# Side-chain replacements in a nanobody against a Legionella phospholipid binding protein

The surface that this nanobody covered on its target, a phospholipid binding protein from Legionella, was made of beta strands, adjoining loops and part of a helix. It offered side chains to pack against and exposed backbone for hydrogen bonding. All structures and binding effects described here came from model predictions, and experiments might show something different.

Target sequence: MRINLFRKLFLTMIFTLLMGCQGYNAAGGIFNFPLQSSDESLQAAVSETLRNHKLLRDAPLHVEVANGVVYLSGYVKTIRQSDTAAELAGKINGVKYVQNDIVVRK

Starting nanobody: EVQLVESGGGLVQPGGSLTLSCAASGSTFSDYNMAWYRQAPGKKRELVAGIFTSGDTLYMDSVKGRFTISRDNAKNSVYLQMNSLRAEDTAVYYCAAQPKDIGYISASSSYWGQGTLVTVSS

Here is the predicted structure of the unmutated complex.
Amino acid sequence: MRINLFRKLFLTMIFTLLMGCQGYNAAGGIFNFPLQSSDESLQAAVSETLRNHKLLRDAPLHVEVANGVVYLSGYVKTIRQSDTAAELAGKINGVKYVQNDIVVRK
Amino acid sequence: EVQLVESGGGLVQPGGSLTLSCAASGSTFSDYNMAWYRQAPGKKRELVAGIFTSGDTLYMDSVKGRFTISRDNAKNSVYLQMNSLRAEDTAVYYCAAQPKDIGYISASSSYWGQGTLVTVSS
């Protein structure tokens, strides 16, 4: 009962966010197709890719994107994890360069 | 397979200008994304600017508005025009080439020149 109520609230919040993102007002706010494949879309795609990768999903990584450049930071335990994160980020369509500032600890 | 030779480095005063050149040989130049990197003493090598086979360019924030990268496929050459030079631009500058099929600029898949020294001092 209570879990179903939380799921309804959670789904409602997600739905509201999606409606906000898809707010098709006939006015100019919708006409700025600002290249939705922009830095925000790249940031989401890179973050999703890293979060879903088995080597990286438990690592505390941070992703920022500006002008097609992906900035990776945070911590991993191995050089292979750091290299894997940079490679996965760079292969995403629209990425121009990856600056890998991930710290390898232990 | 591809060989790169940088030139044009030297001593210049702050606020001055310098043009670096990089000549490529040994492969089809038009199939390579090109970049300039630099390394100051005791520092990590860093990207400065890149130019894709499409002609699209990329500048790091530290040089945007001051540096211009260009390429001439007929001369198998890439250039870096450096204006408004500052002391922090002092470094060895490296030309880099990588196959365009990688899709992004990456130091790990690049062929490298030997570097040319730029010193900015009064």
């Amino acid at each position: 009962m209570r879990i179903n109520l939380f799921r309804k609230l959670f789904l409602t919040m997600i739905f509201t966010l999606l409606m906000g993102c898809q707010g098709y007002n006939a006015a100019g706010g919708i006409f700025n197709f600002p290249l939705q494949s922009s830095d925000e879309s790249l940031q989401a795609a890179v973050s999703e890719t890293l979060r879903n990768h088995k080597l990286l999903r438990d690592a505390p990584l941070h992703v920022e994107v500006a002008n097609g450049v992906v900035y990776l930071s945070g911590y991993v335990k191995t050089i292979r994890q750091s290299d894997t994160a940079a490679e996965l980020a760079g292969k995403i369509n629209g990425v121009k360069y990856v600056q890998n500032d991930i710290v390898v600890r232990k | 397979e591809v060989q790169l030779v940088e030139s044009g480095g030297g001593l210049v005063q702050p606020g001055g200008s310098l043009t670096l050149s990089c000549a490529a040989s040994g492969s089809t130049f038009s199939d390579y994304n090109m970049a300039w990197y630099r390394q100051a003493p005791g520092k990590k090598r860093e990207l400065v600017a890149g130019i894709f086979t499409s002609g699209d360019t990329l500048y790091m924030d530290s040089v945007k508005g001051r540096f211009t990268i260009s390429r001439d496929n007929a001369k198998n050459s890439v250039y870096l025009q450096m204006n408004s030079l500052r002391a922090e631009d002092t470094a060895v500058y490296y030309c880099a080439a990588q196959p365009k099929d990688i899709g992004y600029i990456s130091a790990s898949s690049s062929y490298w020149g030997q570097g040319t020294l730029v010193t900015v001092s009064s």

Residues are numbered sequentially along each chain, without an antibody numbering scheme. In the starting design, the binder's framework residues L47 and M60 lay against target Y97. From CDR2, F52 touched target K96, and L58 touched target V69 and K96. In CDR3, Y104 rested on target G90 and K96, while I105 contacted target Y97 and made a backbone-to-backbone hydrogen bond with target K96.

Each variant was built from and compared with the parent sequence, meaning the best design up to that point.

## Variant 1: Q98N, P99G and I105F

With Q98N, P99G and I105F in CDR3, the nanobody was predicted to bind more tightly, and this became the parent sequence. Binder positions 98 and 99 had no lasting target contact before or after. F105 kept the backbone hydrogen bond to target K96 but lacked isoleucine's packing against target Y97. The contacts did not explain the gain, and this variant alone could not assign it to one replacement.

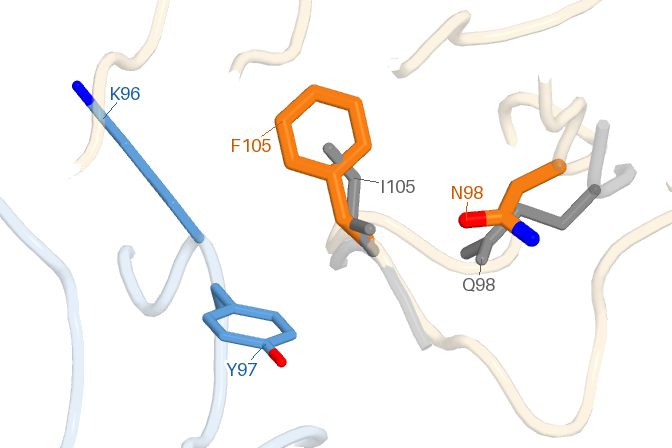
I105F and Q98N near target K96 and Y97, with old side chains in gray, new ones in orange and target residues in blue. Dashes in these pictures mark polar contacts in a single prediction; the text follows the consensus of the predictions, so the two can differ.

## Variant 2: F105I

The single reversal F105I lowered predicted affinity, so F105 was kept. Isoleucine regained the contact with target Y97 and preserved the backbone bond to target K96, which shows that an extra contact need not be an improvement. Phenylalanine may have supported the shape of the loop better.

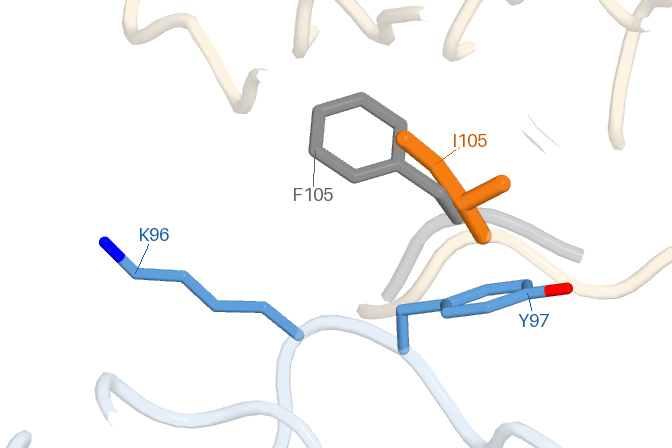
F105I beside target K96 and Y97.

## Variant 3: A107P

A107P gave tighter predicted binding and was carried forward. The CDR3 alanine had made no stable contact, whereas proline packed against target Y97, and the binder's framework Y37 now reached the same tyrosine. Proline restricts the backbone and presents a compact nonpolar ring, so it may have both steadied the loop and helped enclose target Y97.

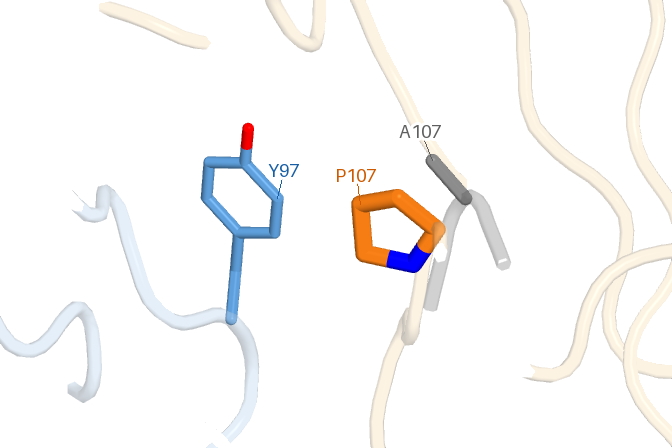
A107P beside target Y97.

## Variant 4: N98T and G99P

Predicted affinity was higher with N98T and G99P, and both entered the parent sequence. Neither position held a contact with the target before or after, but binder M60 gained one with target Y71. An indirect effect is plausible, since threonine favors extended backbone and the restored proline is much less flexible than glycine. Their separate contributions remained unknown.

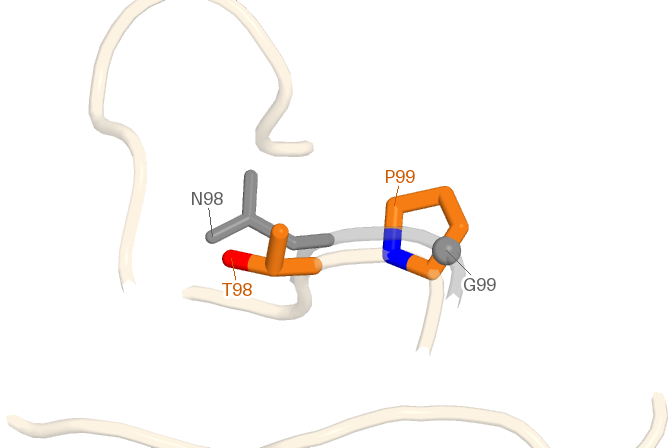
N98T and G99P, with no target residue close enough to be drawn.

## Variant 5: M34F, T98Q and P107Y

The combination of M34F, T98Q and P107Y was predicted to bind much more weakly and was set aside. Binder positions 34, in CDR1, and 98 still made no stable target contact. Tyrosine at 107 lost proline's packing against target Y97, and binder Y37 lost its contact there too. This undid the contacts gained with A107P, although the other two replacements may have shared the blame.

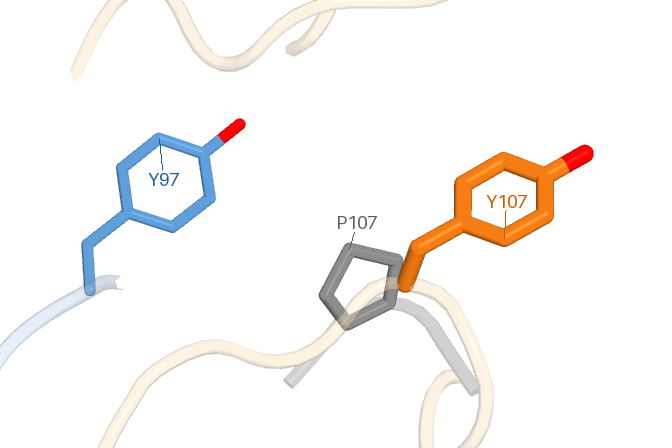
P107Y shown with target Y97.

## Variant 6: L58I and P107G

L58I with P107G made predicted affinity much lower, leaving the parent sequence unchanged. Binder I58 still touched target K96 but no longer V69, and G107 did not engage target Y97. Binder M60 also lost target V69 and Y71. Isoleucine branches closer to the backbone than leucine, and glycine removes both a ring and its rigidity, so either could have loosened the nonpolar packing.

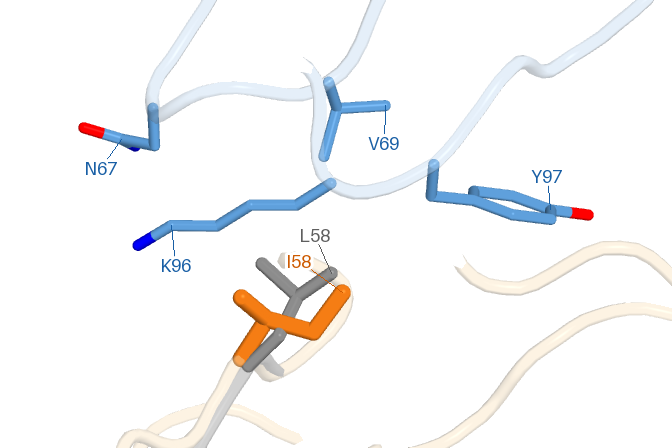
L58I with target N67, V69, K96 and Y97.

## Variant 7: L58K, Y104R and F105I

The variant carrying L58K, Y104R and F105I was predicted to bind far more weakly and was dropped. In the parent, these positions had contacted target V69, G90 and K96, but the variant could not be placed reliably on the target. Two new positive charges near target K96 may have been repelled, though no dependable structure supported that inference.

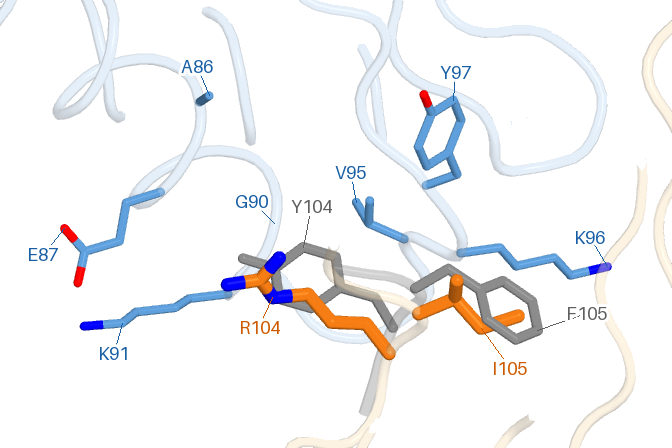
Y104R and F105I, laid onto the parent's pose, with target residues including G90, K91, K96 and Y97.

## Variant 8: L58D, Y104P and F105R

Predicted affinity fell steeply with L58D, Y104P and F105R, and none was retained. The modelled placement was too uncertain to define new contacts. Aspartate might in principle have paired with target K96, but this combination removed three large hydrophobic side chains, two of which had packed against that lysine. Proline could also have distorted the backbone beside the hydrogen bond made by binder residue 105.

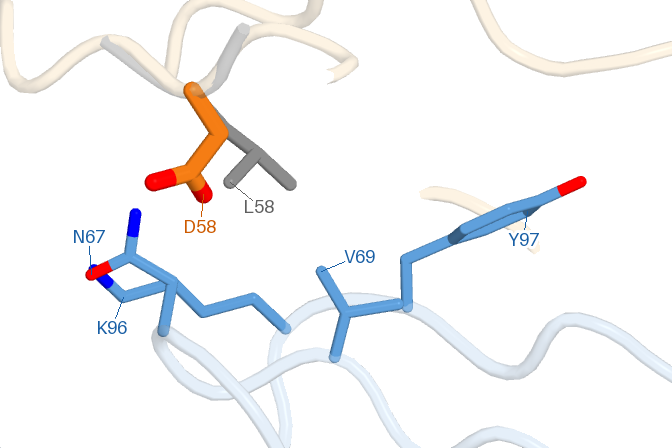
L58D, laid onto the parent's pose, with target N67, V69, K96 and Y97.

## Variant 9: Y104N and F105D

Y104N and F105D together led to much weaker predicted binding, so the parent sequence stood. The nanobody sat differently on the target: N104 had no lasting contact, and D105 only grazed target R57. These positions thus lost both the packing against target G90 and K96 and the backbone bond. Two small polar residues apparently could not anchor CDR3 as the aromatic pair had.

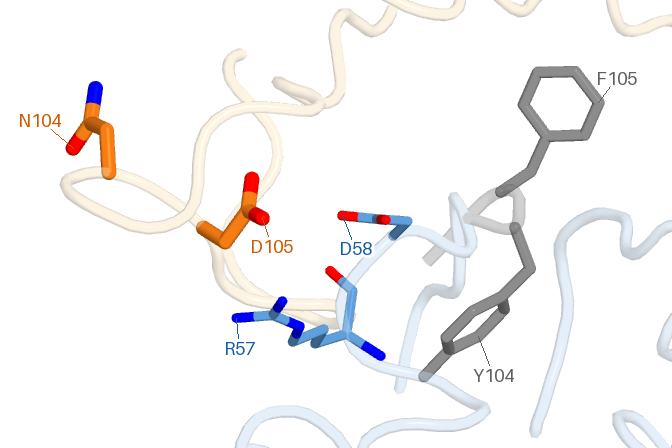
Y104N and F105D with target R57 and D58, the parent binder laid onto the new pose.

## Variant 10: G103V and Y104Q

With G103V and Y104Q, predicted affinity was far lower, and the pair was discarded. Binder G103 had just brushed target V95, and Y104 had covered target G90 and K96, but no trustworthy arrangement emerged for the variant. Valine may have restricted a turn that glycine allowed, and the missing aromatic ring could also account for the loss.

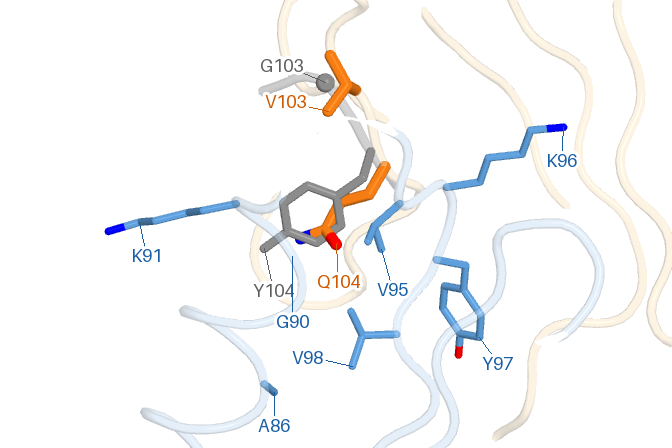
Y104Q and G103V with target residues including G90, V95 and K96.

## Variant 11: F52D and P107I

The nanobody with F52D and P107I was predicted to bind much more weakly and was not kept. D52 lost phenylalanine's contact with target K96, and I107 scarcely reached target Y97. Binder F105 gained packing against target K96, but binder Y104 lost target G90, and the salt bridge from binder K44 to target D101 disappeared. The disturbance spread across the interface and could not be traced to one replacement.

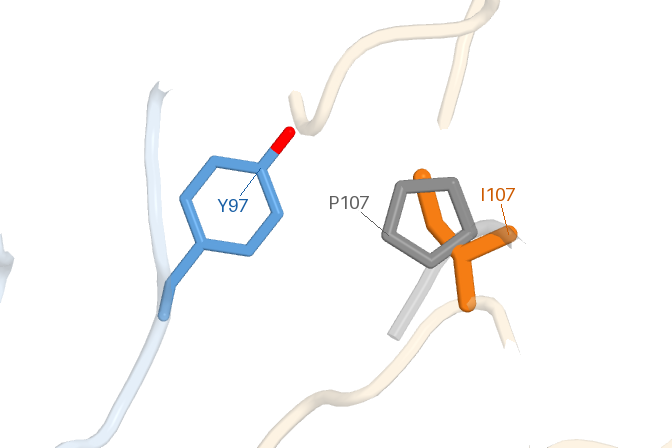
P107I shown with target Y97.

## Variant 12: T53S, G103P and F105I

T53S, G103P and F105I lowered predicted affinity, and the parent sequence remained. Binder position 53 still had no stable contact, and P103 skimmed target V95 as glycine had. I105 kept the backbone bond and touched target Y97, while binder Y37 lost target Y97 and binder M60 lost target Y71. The result agreed with F105I alone, though the other replacements may have contributed.

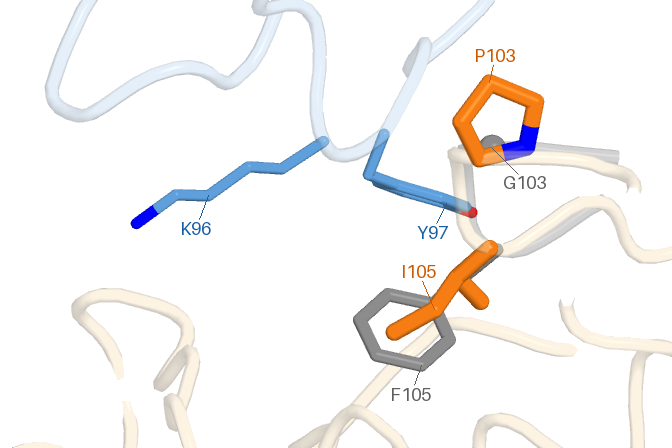
F105I and G103P with target K96 and Y97, the parent binder laid onto the new pose.

## Variant 13: Y104Q

On its own, Y104Q made predicted binding much weaker and was rejected. Glutamine still contacted target G90 and K96 and even added a hydrogen bond to the G90 backbone. A polar group must give up bonds to water to form such a bond, so the net benefit was probably too small to replace tyrosine's broad, flat surface.

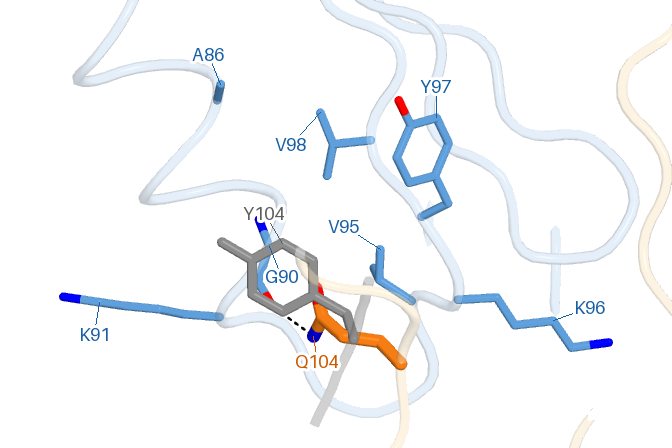
Y104Q with target residues including A86, G90, K91 and K96.

## Variant 14: P107L

Predicted affinity was much lower after P107L, so proline stayed. Although leucine is larger and hydrophobic, it did not maintain the contact with target Y97. This suggested that the position depended on proline's compact shape or backbone constraint more than on nonpolar bulk.

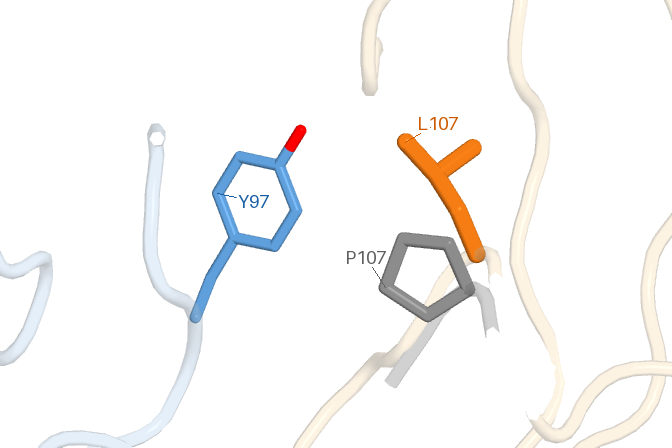
P107L shown with target Y97.

## Variant 15: Y104R

The Y104R variant was predicted to bind more weakly, and tyrosine was retained. Arginine kept the packing against target G90 and K96 and added a hydrogen bond to the G90 backbone, while binder L58 lost target K96. The penalty was smaller than for glutamine, perhaps because arginine's long chain and flat guanidinium group better imitated an aromatic side chain.

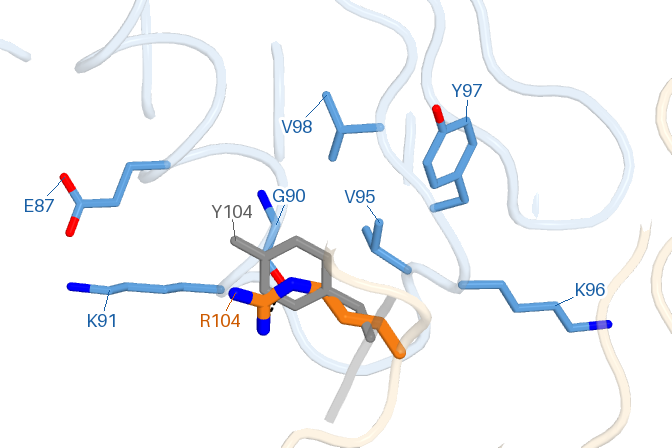
Y104R with target residues including E87, G90, K91 and K96.

## Variant 16: P107W

P107W produced far weaker predicted binding and was not adopted. Tryptophan formed no lasting target contact where proline had met target Y97. Like tyrosine and leucine, it was probably too bulky for this spot or unable to hold the loop in the same shape.

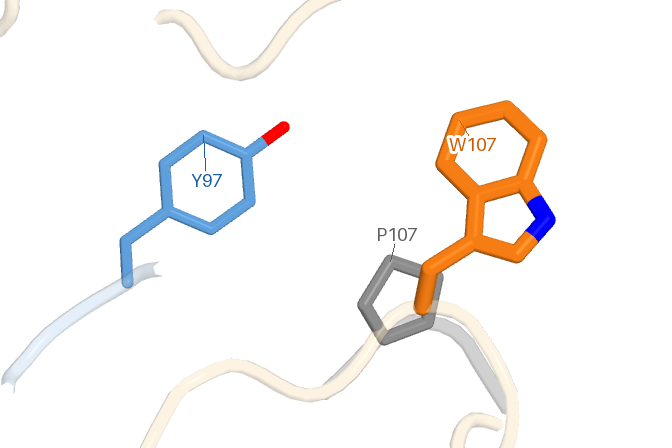
P107W shown with target Y97.

## The final design: Q98T, I105F and A107P

Variant 4 was the best design overall and was predicted to bind much more tightly than the starting nanobody, with a confidently modelled interface. Because binder P99 had been restored, its net replacements were Q98T, I105F and A107P.

Final sequence: EVQLVESGGGLVQPGGSLTLSCAASGSTFSDYNMAWYRQAPGKKRELVAGIFTSGDTLYMDSVKGRFTISRDNAKNSVYLQMNSLRAEDTAVYYCAATPKDIGYFSPSSSYWGQGTLVTVSS

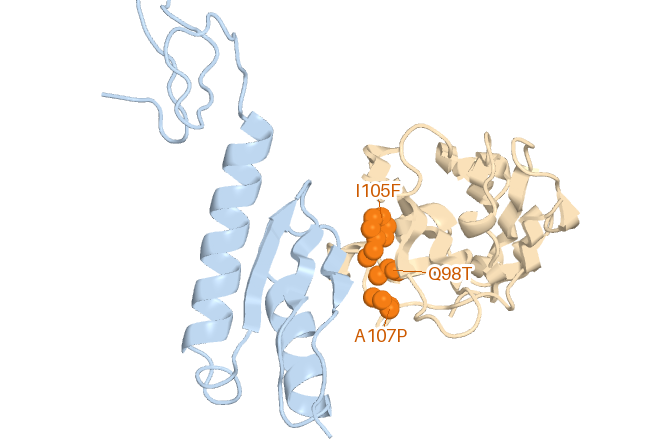
The whole final complex, with the target in pale blue, the binder in pale orange and the side chains that differ from the start as orange spheres.

## What this target wants from a binder

The predictions favored nonpolar and aromatic packing around target K96 and Y97. Binder F52, L58 and Y104 surrounded the lysine, while binder Y37, L47, M60 and P107 surrounded the tyrosine. Binder L58 and M60 also covered target V69, with M60 reaching target Y71. Hydrogen bonds involving backbone linked binder F105, L47 and K44 to target K96, Y97 and N100 respectively, and K44 formed a salt bridge with target D101.

The clearest predicted preferences, each supported by single replacements, lay in CDR3: tyrosine over glutamine or arginine at 104, phenylalanine over isoleucine at 105, and compact, rigid proline over alanine, leucine or tryptophan at 107. Support for binder F52, L58, T98, P99 and G103 was less direct, because they changed only in combinations.

The predictions argued against bulky side chains at binder position 107 and against trading the ring at 104 for a hydrogen bond. Every combination that put a charge at binder position 52, 58 or 105 also had much lower predicted affinity, even when that charge was opposite to the one on target K96.